Designing a nanobody against a YdbC family protein

The nanobody covers a mostly helical surface of a YdbC family protein from Rossellomorea marisflavi. Two helical stretches mix hydrophobic and charged side chains, with a short loop and the end of the chain alongside. All structures and binding outcomes here come from computation, and none has been measured.

Target sequence: MLVKRIVCTVESYQRESFHMAQMVWVALRTVEGFIVQLGGWDTSDASIAYIYSFWENRDRYENFMENMHDEIFGHSNQRATYTTIKVELFEGKASGSAVNERLRECSFIRTSINDCEEQPLINKKSDETLLFSDSTARTLLFTDNEAEGIPPWTIGETVEAFMVTEDWRVHRNDS

Starting nanobody: QVQLVESGGGLVQPGRSLRLSCAASGYTLSGAPMAWYRQAPGKQRELVASIFSKNFTNYADSVKGRFTISRDNGKNTVYLQMNSLKPEDTAVYYCNVIIPDYWGQGTQVTVSS

This is the structural model for those sequences.
């Protein structure tokens, strides 16, 4: 599974246009290899928007980026709606069907990026935390539950959190 | 005003073929991402096929190899060729312009012996 993490800085006057632009990504529901996308505003900093996009694999994601992405992006006018963007790719072994079903009803997401995989004991709890890695051995920790059981993060890691914006939620093959 | 009008539905026997058409007025379909959806009684609307501007297509697993989405820019029309029809293909079929999100009224397809 491939996970695309997008972090945007959005000024207060851009917030409505960012929201409207993000709703155009409902078109992802028709794209082969797409699983689910969700996002929202940071719970502590109203200028930060998160988008997480889940794909069956890198080949499906790259085919989409090459052939279909710019058509949707161009229709959205999204480039004008943020001041900065950061895009990062992670990979993991989670089941696409399981993730698609799990993320259908969630309302709150917590994430962190751990730069040291030598601290794997941070997740002794259940299947509530999803783990993804990039090519530099950084680990994305992603949980869709507010339940107790997120293990201690590494020293110096900042827990990022957002409330899911329902209009930004997209599932494969939905209408 | 954008209008999408589906046609070509009807009652057919299993194993036969139908071609659905979606004609647009007030909107140019050339290069627009388009989809066909269907809704059977008591079920949710489901994706059947989609086509993007470079003719990149996607199909639901249940219709792969039997259905073909295509467009004719000269006629401002999108088609769904449905071959080897099965009773489970019985539904109302809807044309959708994906961006902006416009829907047609639907056309009934009934596959029954």
């Amino acid at each position: 599974m491939l996970v695309k993490r997008i972090v945007c800085t959005v000024e207060s006057y851009q917030r409505e246009s960012f929201h409207m632009a993000q709703m155009v990504w409902v078109a992802l529901r028709t794209v082969e290899g797409f699983i689910v996308q969700l996002g929202g505003w940071d719970t502590s900093d109203a200028s930060i928007a998160y988008i997480y996009s889940f794909w069956e694999n890198r080949d499906r994601y790259e085919n989409f980026m090459e052939n279909m992405h710019d058509e949707i992006f161009g229709h959205s006018n999204q480039r004008a709606t943020y001041t900065t963007i950061k895009v990062e790719l992670f990979e993991g072994k989670a089941s696409g069907s399981a993730v698609n079903e799990r993320l259908r009803e969630c309302s709150f997401i917590r994430t962190s990026i751990n730069d040291c995989e030598e601290q794997p004991l941070i997740n002794k709890k259940s299947d509530e935390t999803l783990l993804f890695s990039d090519s530099t051995a950084r680990t994305l920790l992603f949980t869709d539950n507010e339940a107790e059981g997120i293990p201690p993060w590494t020293i110096g890691e900042t827990v990022e959190a957002f409330m899911v914006t329902e209009d930004w939620r997209v599932h494969r093959n939905d209408s | 005003q954008v209008q999408l009008v589906e046609s070509g539905g009807g009652l057919v026997q299993p194993g036969r073929s139908l071609r659905l058409s979606c004609a647009a007025s007030g909107y140019t379909l050339s290069g627009a991402p388009m989809a066909w959806y269907r809704q059977a009684p008591g079920k949710q609307r489901e994706l059947v096929a989609s086509i993007f501007s470079k003719n990149f297509t996607n199909y639901a697993d249940s219709v792969k190899g039997r259905f073909t989405i295509s467009r004719d820019n000269g006629k401002n029309t999108v088609y769904l060729q449905m071959n080897s029809l099965k009773p489970e293909d019985t539904a109302v079929y809807y044309c959708n312009v994906i961006i902006p999100d416009y829907w047609g009224q639907g056309t009934q397809v009934t596959v029954s012996s």

Residues are numbered sequentially along each chain, not by an antibody scheme. Every edit is to the nanobody, and the starting sequence is the first running best.

1. What does G31T do to predicted affinity, given that Gly31 in CDR1 only grazes the target's Glu71? It raises it, and the edit is kept. The backbone of Thr31 hydrogen-bonds to the target's His75, and framework Tyr37 now packs against the target's Asp174. Since the new bond uses the backbone, any help from the threonine side chain is probably indirect.

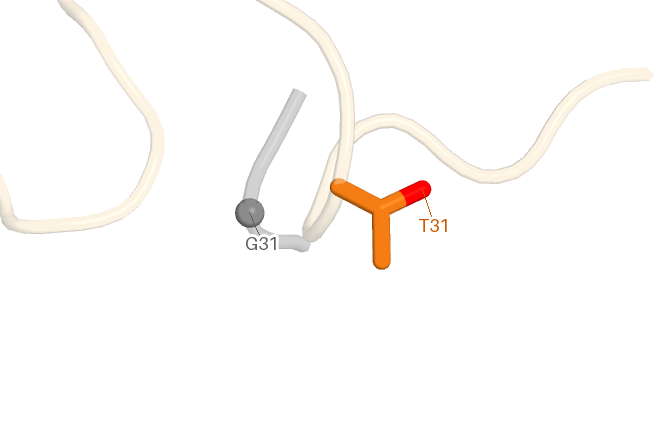
G31T is shown with no target residue near enough to draw; close-ups use gray for the old side chain, orange for the new and blue for the target. Each close-up shows one of several predicted models, with close polar atoms joined by dashes; only those that persist from model to model count as bonds in the text.

2. Should S50L/F52Y be considered a predicted gain-of-binding variant? In CDR2, Ser50 hydrogen-bonds to the target's Thr30, while Phe52 lies against its Val31, Met68, Glu71 and Ile72. No, it is predicted to lose much of its binding, and it has no reliable pose. Leucine cannot make serine's side-chain bonds, and tyrosine brings a hydroxyl to a largely greasy patch, so either could be responsible.

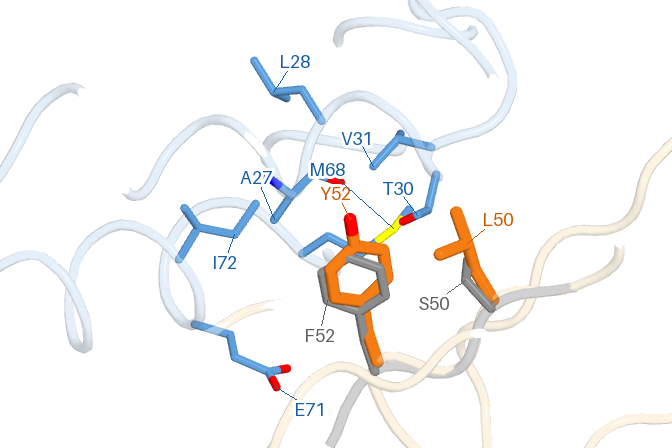
S50L/F52Y is laid onto the earlier pose, near the target's Thr30, Val31, Met68 and Ile72.

3. Is T31L/N58Y predicted to bind more tightly than the running best? Thr31 has its backbone bond to the target's His75, and Asn58 in CDR2 touches target residues Thr30, Val31 and Glu32, bonding to the backbone of the last. No, predicted binding is far weaker. The nanobody cannot be placed with confidence; both replacements are bulkier, but their effects cannot be separated.

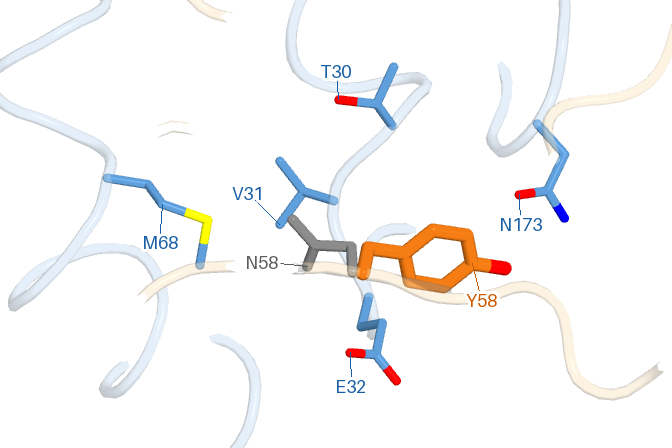
The N58Y edit is overlaid on the earlier pose, beside the target's Thr30, Val31 and Glu32.

4. True or false: I99L, which replaces a CDR3 residue resting on the target's Val24, Ala27, Ile72 and His75, is predicted to bind less tightly than the running best. True, and by a large predicted margin. Leucine touches the same four residues, so the contacts do not explain the loss. Isoleucine's branching next to the backbone may suit the loop better.

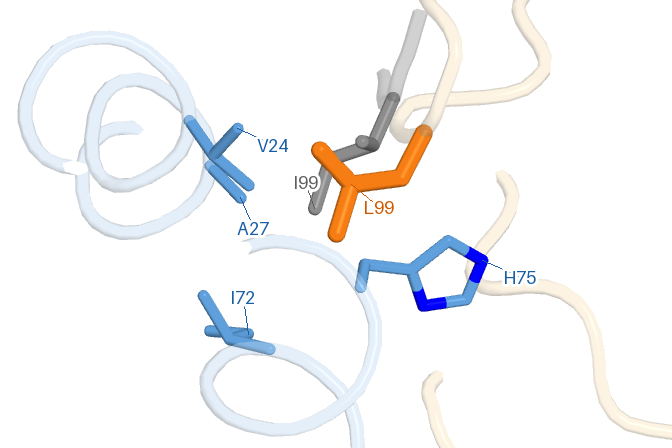
I99L appears among the target's Val24, Ala27, Ile72 and His75.

5. Is T57I expected to harm binding, when Thr57 in CDR2 only brushes the target's Glu32? Yes, it is predicted to be very harmful. Isoleucine makes equally little contact, while the nanobody's Thr31 loses its bond to the target's His75. The cause is unclear, though the threonine hydroxyl might support the nanobody's own structure.

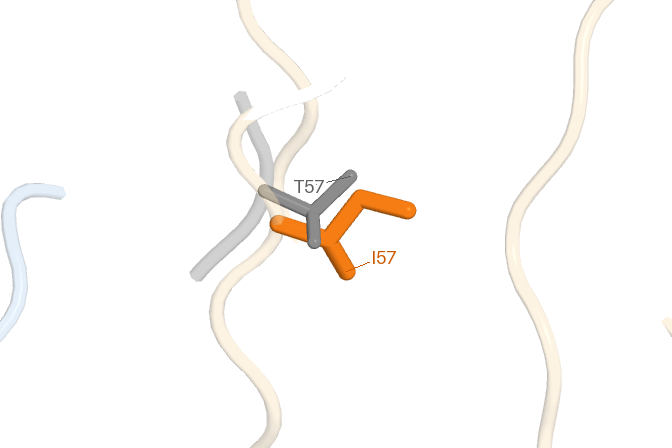
T57I is shown with no target residue close enough to include.

6. Asp101 in CDR3 forms a salt bridge with the target's Arg29, so what does D101N do to computed affinity? It sharply lowers predicted affinity and leaves the pose uncertain. Asparagine is about the same size but neutral, which suggests that the negative charge matters.

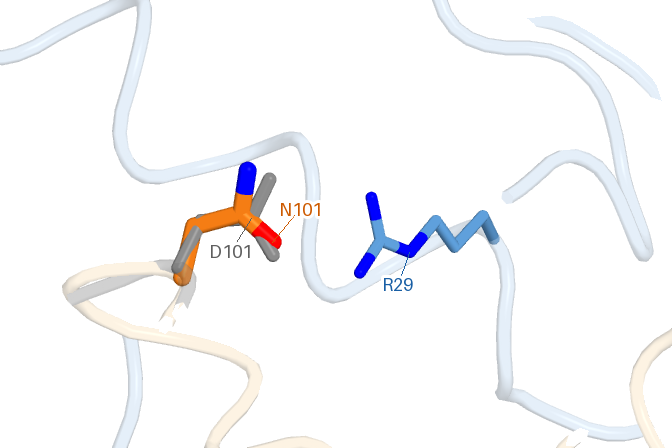
D101N is placed on the earlier pose, next to the target's Arg29.

7. Does F52Y alone count as a predicted gain-of-binding variant, with Phe52 seated on the target's Val31, Met68, Glu71 and Ile72? No, it loses heavily in predicted binding, and again no dependable pose emerges. The added hydroxyl probably lacks room or a partner in this patch. This edit could account for the result of design 2 by itself, leaving the effect of S50L unknown.

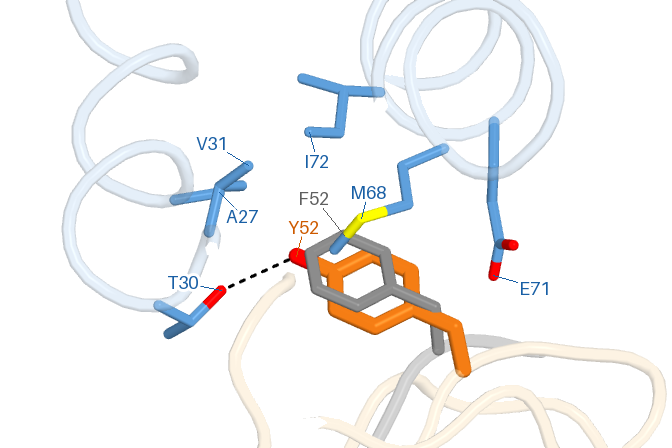
F52Y is shown with the target's Val31, Met68, Glu71 and Ile72.

8. Is P33I, at a CDR1 proline that just reaches the target's Glu71 and His75, expected to bind more tightly than the running best? Yes, predicted binding is much tighter, and the edit joins G31T. Ile33 packs against Glu71. In CDR3, Ile98 gains contact with the target's Val26, while Ile99 loses the target's Ile72. Isoleucine plausibly fills space that proline left open, and removing the ring may also let the backbone adjust.

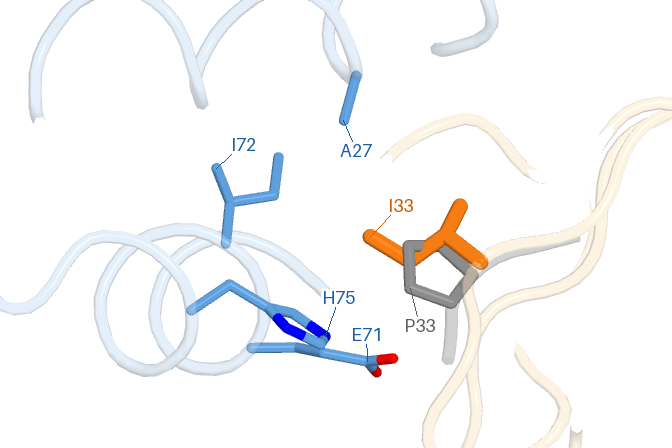
P33I is shown near the target's Ala27, Glu71, Ile72 and His75.

9. True or false: T31G, which reverts the CDR1 residue whose backbone bonds to the target's His75, weakens modelled binding. False; predicted binding is roughly equal, and the running best retains Thr31. Glycine makes the same backbone bond, so with Ile33 present the threonine side chain appears dispensable.

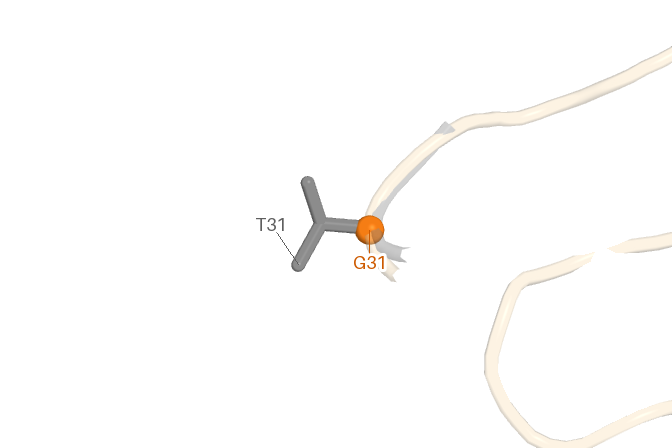
T31G is shown, with no target residue within drawing distance.

10. Is D101S, at the aspartate paired with the target's Arg29, likely to be harmful? Yes, the predicted harm is large. Serine makes no lasting contact with the target, and the nanobody's Ile98 loses the target's Val26. Two neutral replacements have now fared badly, strengthening the inference that Arg29 needs an acidic partner.

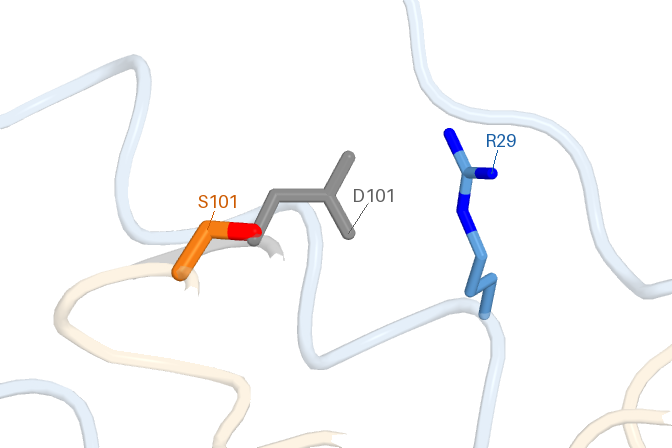
D101S is shown beside the target's Arg29.

11. What does A32V do to modelled affinity, given that Ala32 in CDR1 hardly meets the target's Glu71? It greatly lowers predicted affinity, and the pose becomes unreliable. So faint a contact offers no explanation, but valine's extra methyl groups may crowd the loop.

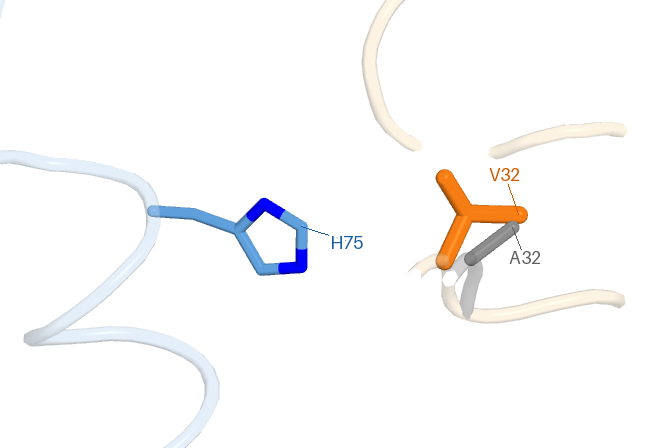
A32V is superimposed on the earlier pose, near the target's His75.

12. Should F56Y/I98V be considered a predicted gain-of-binding variant? Phe56 in CDR2 leans on the target's Asn67, and Ile98 in CDR3 covers its Val26, Ala27 and Thr30. Yes, it gains predicted binding, and both edits are carried forward. Tyr56 hydrogen-bonds to the target's Asn63 and packs on Asn67 and Met68, while the shorter Val98 keeps Ala27 and Thr30 but gives up Val26. A hydroxyl seems compatible with these polar asparagines, though neither edit can be credited alone.

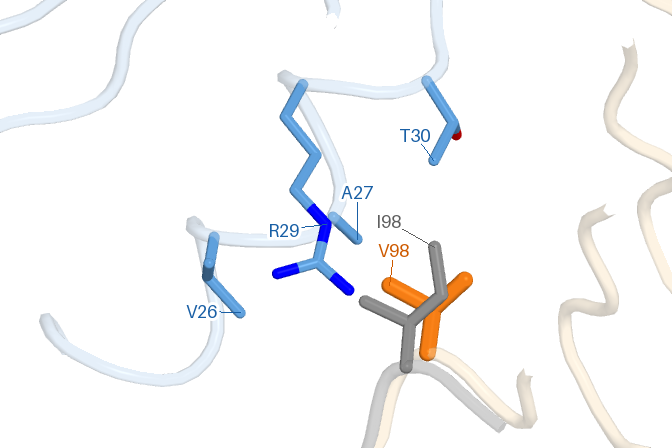
The I98V edit is shown with the target's Val26, Ala27, Arg29 and Thr30.

13. Is N58L predicted to bind more tightly than the running best, in which Asn58 lies along the target's Thr30, Val31 and Glu32 and bonds to the Glu32 backbone? No, it is predicted to bind far more weakly. Leucine packs on the target's Val31 and Met68 without that bond. The nanobody also loses hydrogen bonds from Ser50 to Thr30 and from Tyr59 to Glu32, along with the contact of Phe52 with Val31. The small amide probably helps align CDR2 with this target loop.

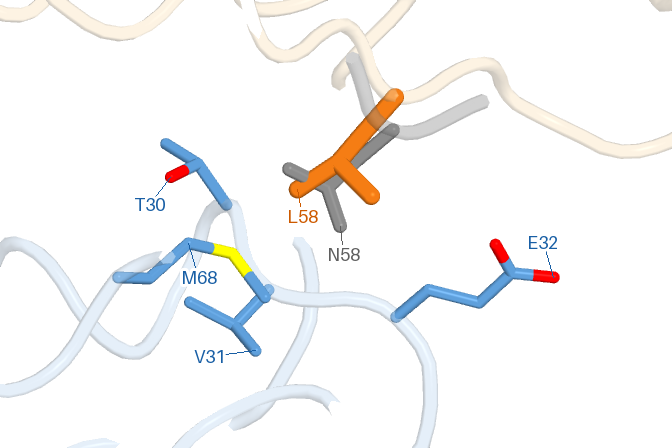
N58L is shown with the target's Thr30, Val31, Glu32 and Met68.

14. True or false: I33L/Y59H is expected to bind less tightly than the running best, where Ile33 packs on the target's Glu71 and the backbone of Tyr59 in CDR2 bonds to its Glu32. True, predicted binding is much weaker. Leu33 shifts to the target's Ala27, and His59 scarcely reaches Glu32. The nanobody's Tyr56 gains a bond to the target's Asn67, but Ser50 loses a bond and Asn58 its packing at Thr30, and the nanobody's Asp61 nears the like-charged Glu32. Either edit may have unsettled CDR2.

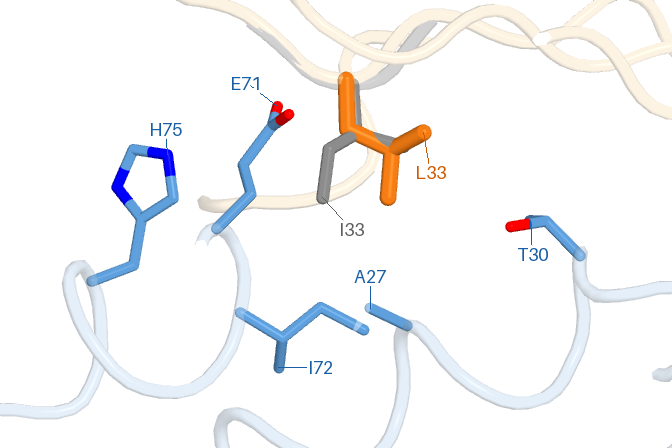
The I33L edit is shown with the target's Ala27, Thr30, Glu71, Ile72 and His75.

15. Is S53R/N58Y likely to be harmful? In CDR2, Ser53 bonds to the target's Glu71 through both backbone and side chain, and Asn58 lines target residues Thr30 to Glu32. Yes, a large loss of binding is predicted. Arg53 keeps the backbone bond and packs on Glu71 without forming a salt bridge, while Tyr58 touches only Glu32. The nanobody's Ser50 and Tyr59 lose bonds, Tyr56 trades the target's Asn63 for Asn67, and Ile99 gains the target's His75. The edits are not separable, although every design replacing Asn58 has fared poorly.

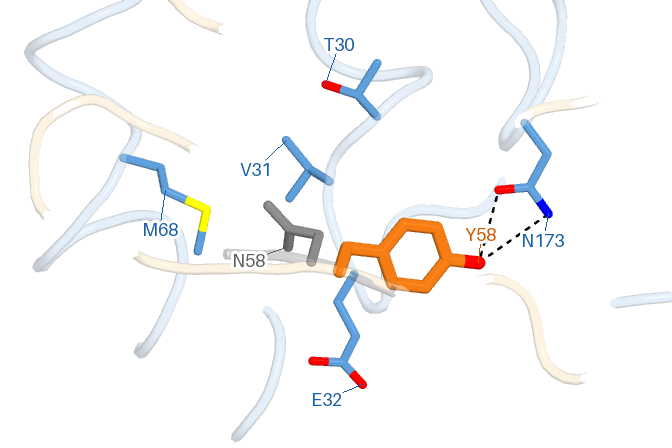
The N58Y edit is shown beside the target's Thr30, Val31, Glu32 and Met68.

16. What does N55G/Y56F do to computed affinity? In CDR2, Asn55 has no persistent target contact, while Tyr56 bonds to the target's Asn63 and packs on Asn67 and Met68. Predicted affinity is essentially unchanged, so the running best stands. Gly55 also stays clear of the target, and Phe56 retains only Asn67. The tyrosine's hydrogen bond seems to add little, unless glycine offsets its loss.

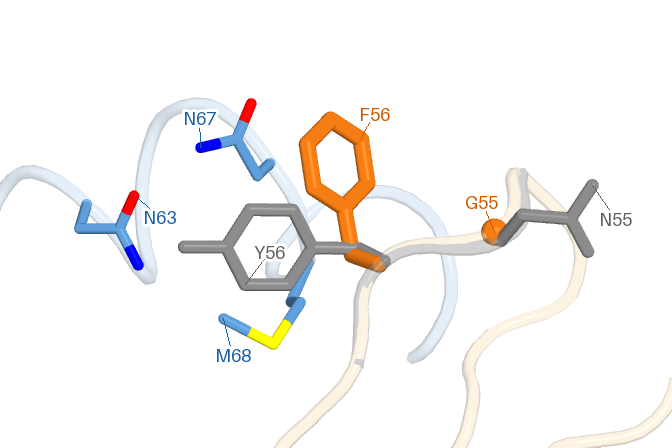
N55G/Y56F is shown near the target's Asn63, Asn67 and Met68.

The best design overall is design 12, carrying G31T/P33I/F56Y/I98V. Its modelled interface is confident, and it is predicted to bind far better than the starting nanobody.

Final sequence: QVQLVESGGGLVQPGRSLRLSCAASGYTLSTAIMAWYRQAPGKQRELVASIFSKNYTNYADSVKGRFTISRDNGKNTVYLQMNSLKPEDTAVYYCNVVIPDYWGQGTQVTVSS

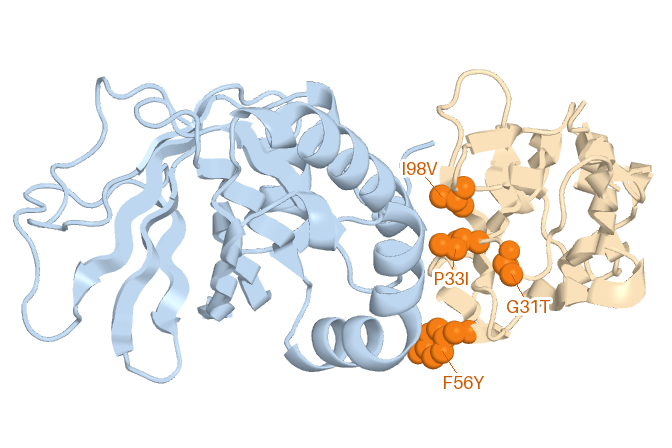
The final complex has the target in pale blue, the nanobody in pale orange and the side chains that differ from the start as orange spheres.

The predictions favor closely fitted hydrophobic side chains against the target's helices: Ile33 on Glu71, Phe52 on Val31, Met68 and Ile72, and Ile99 on Val24 and Ala27. They also favor an acidic residue at nanobody position 101 facing Arg29, and the small amide of Asn58 along the loop at Glu32. The nanobody's Ser50 and Ser53 supply hydrogen bonds to Thr30 and Glu71, and its framework Tyr37, Arg45 and Trp103 cover the target's tail, although none of these was changed alone.

There appears to be latitude in the nanobody for threonine or glycine at 31, either aromatic at 56, and valine or isoleucine at 98. The predictions argue against neutralizing Asp101, adding a hydroxyl to Phe52, or putting leucine at 58 or 99. They also disfavor bulkier hydrophobic residues at Ala32 and Thr57, even though those positions make almost no contact with the target.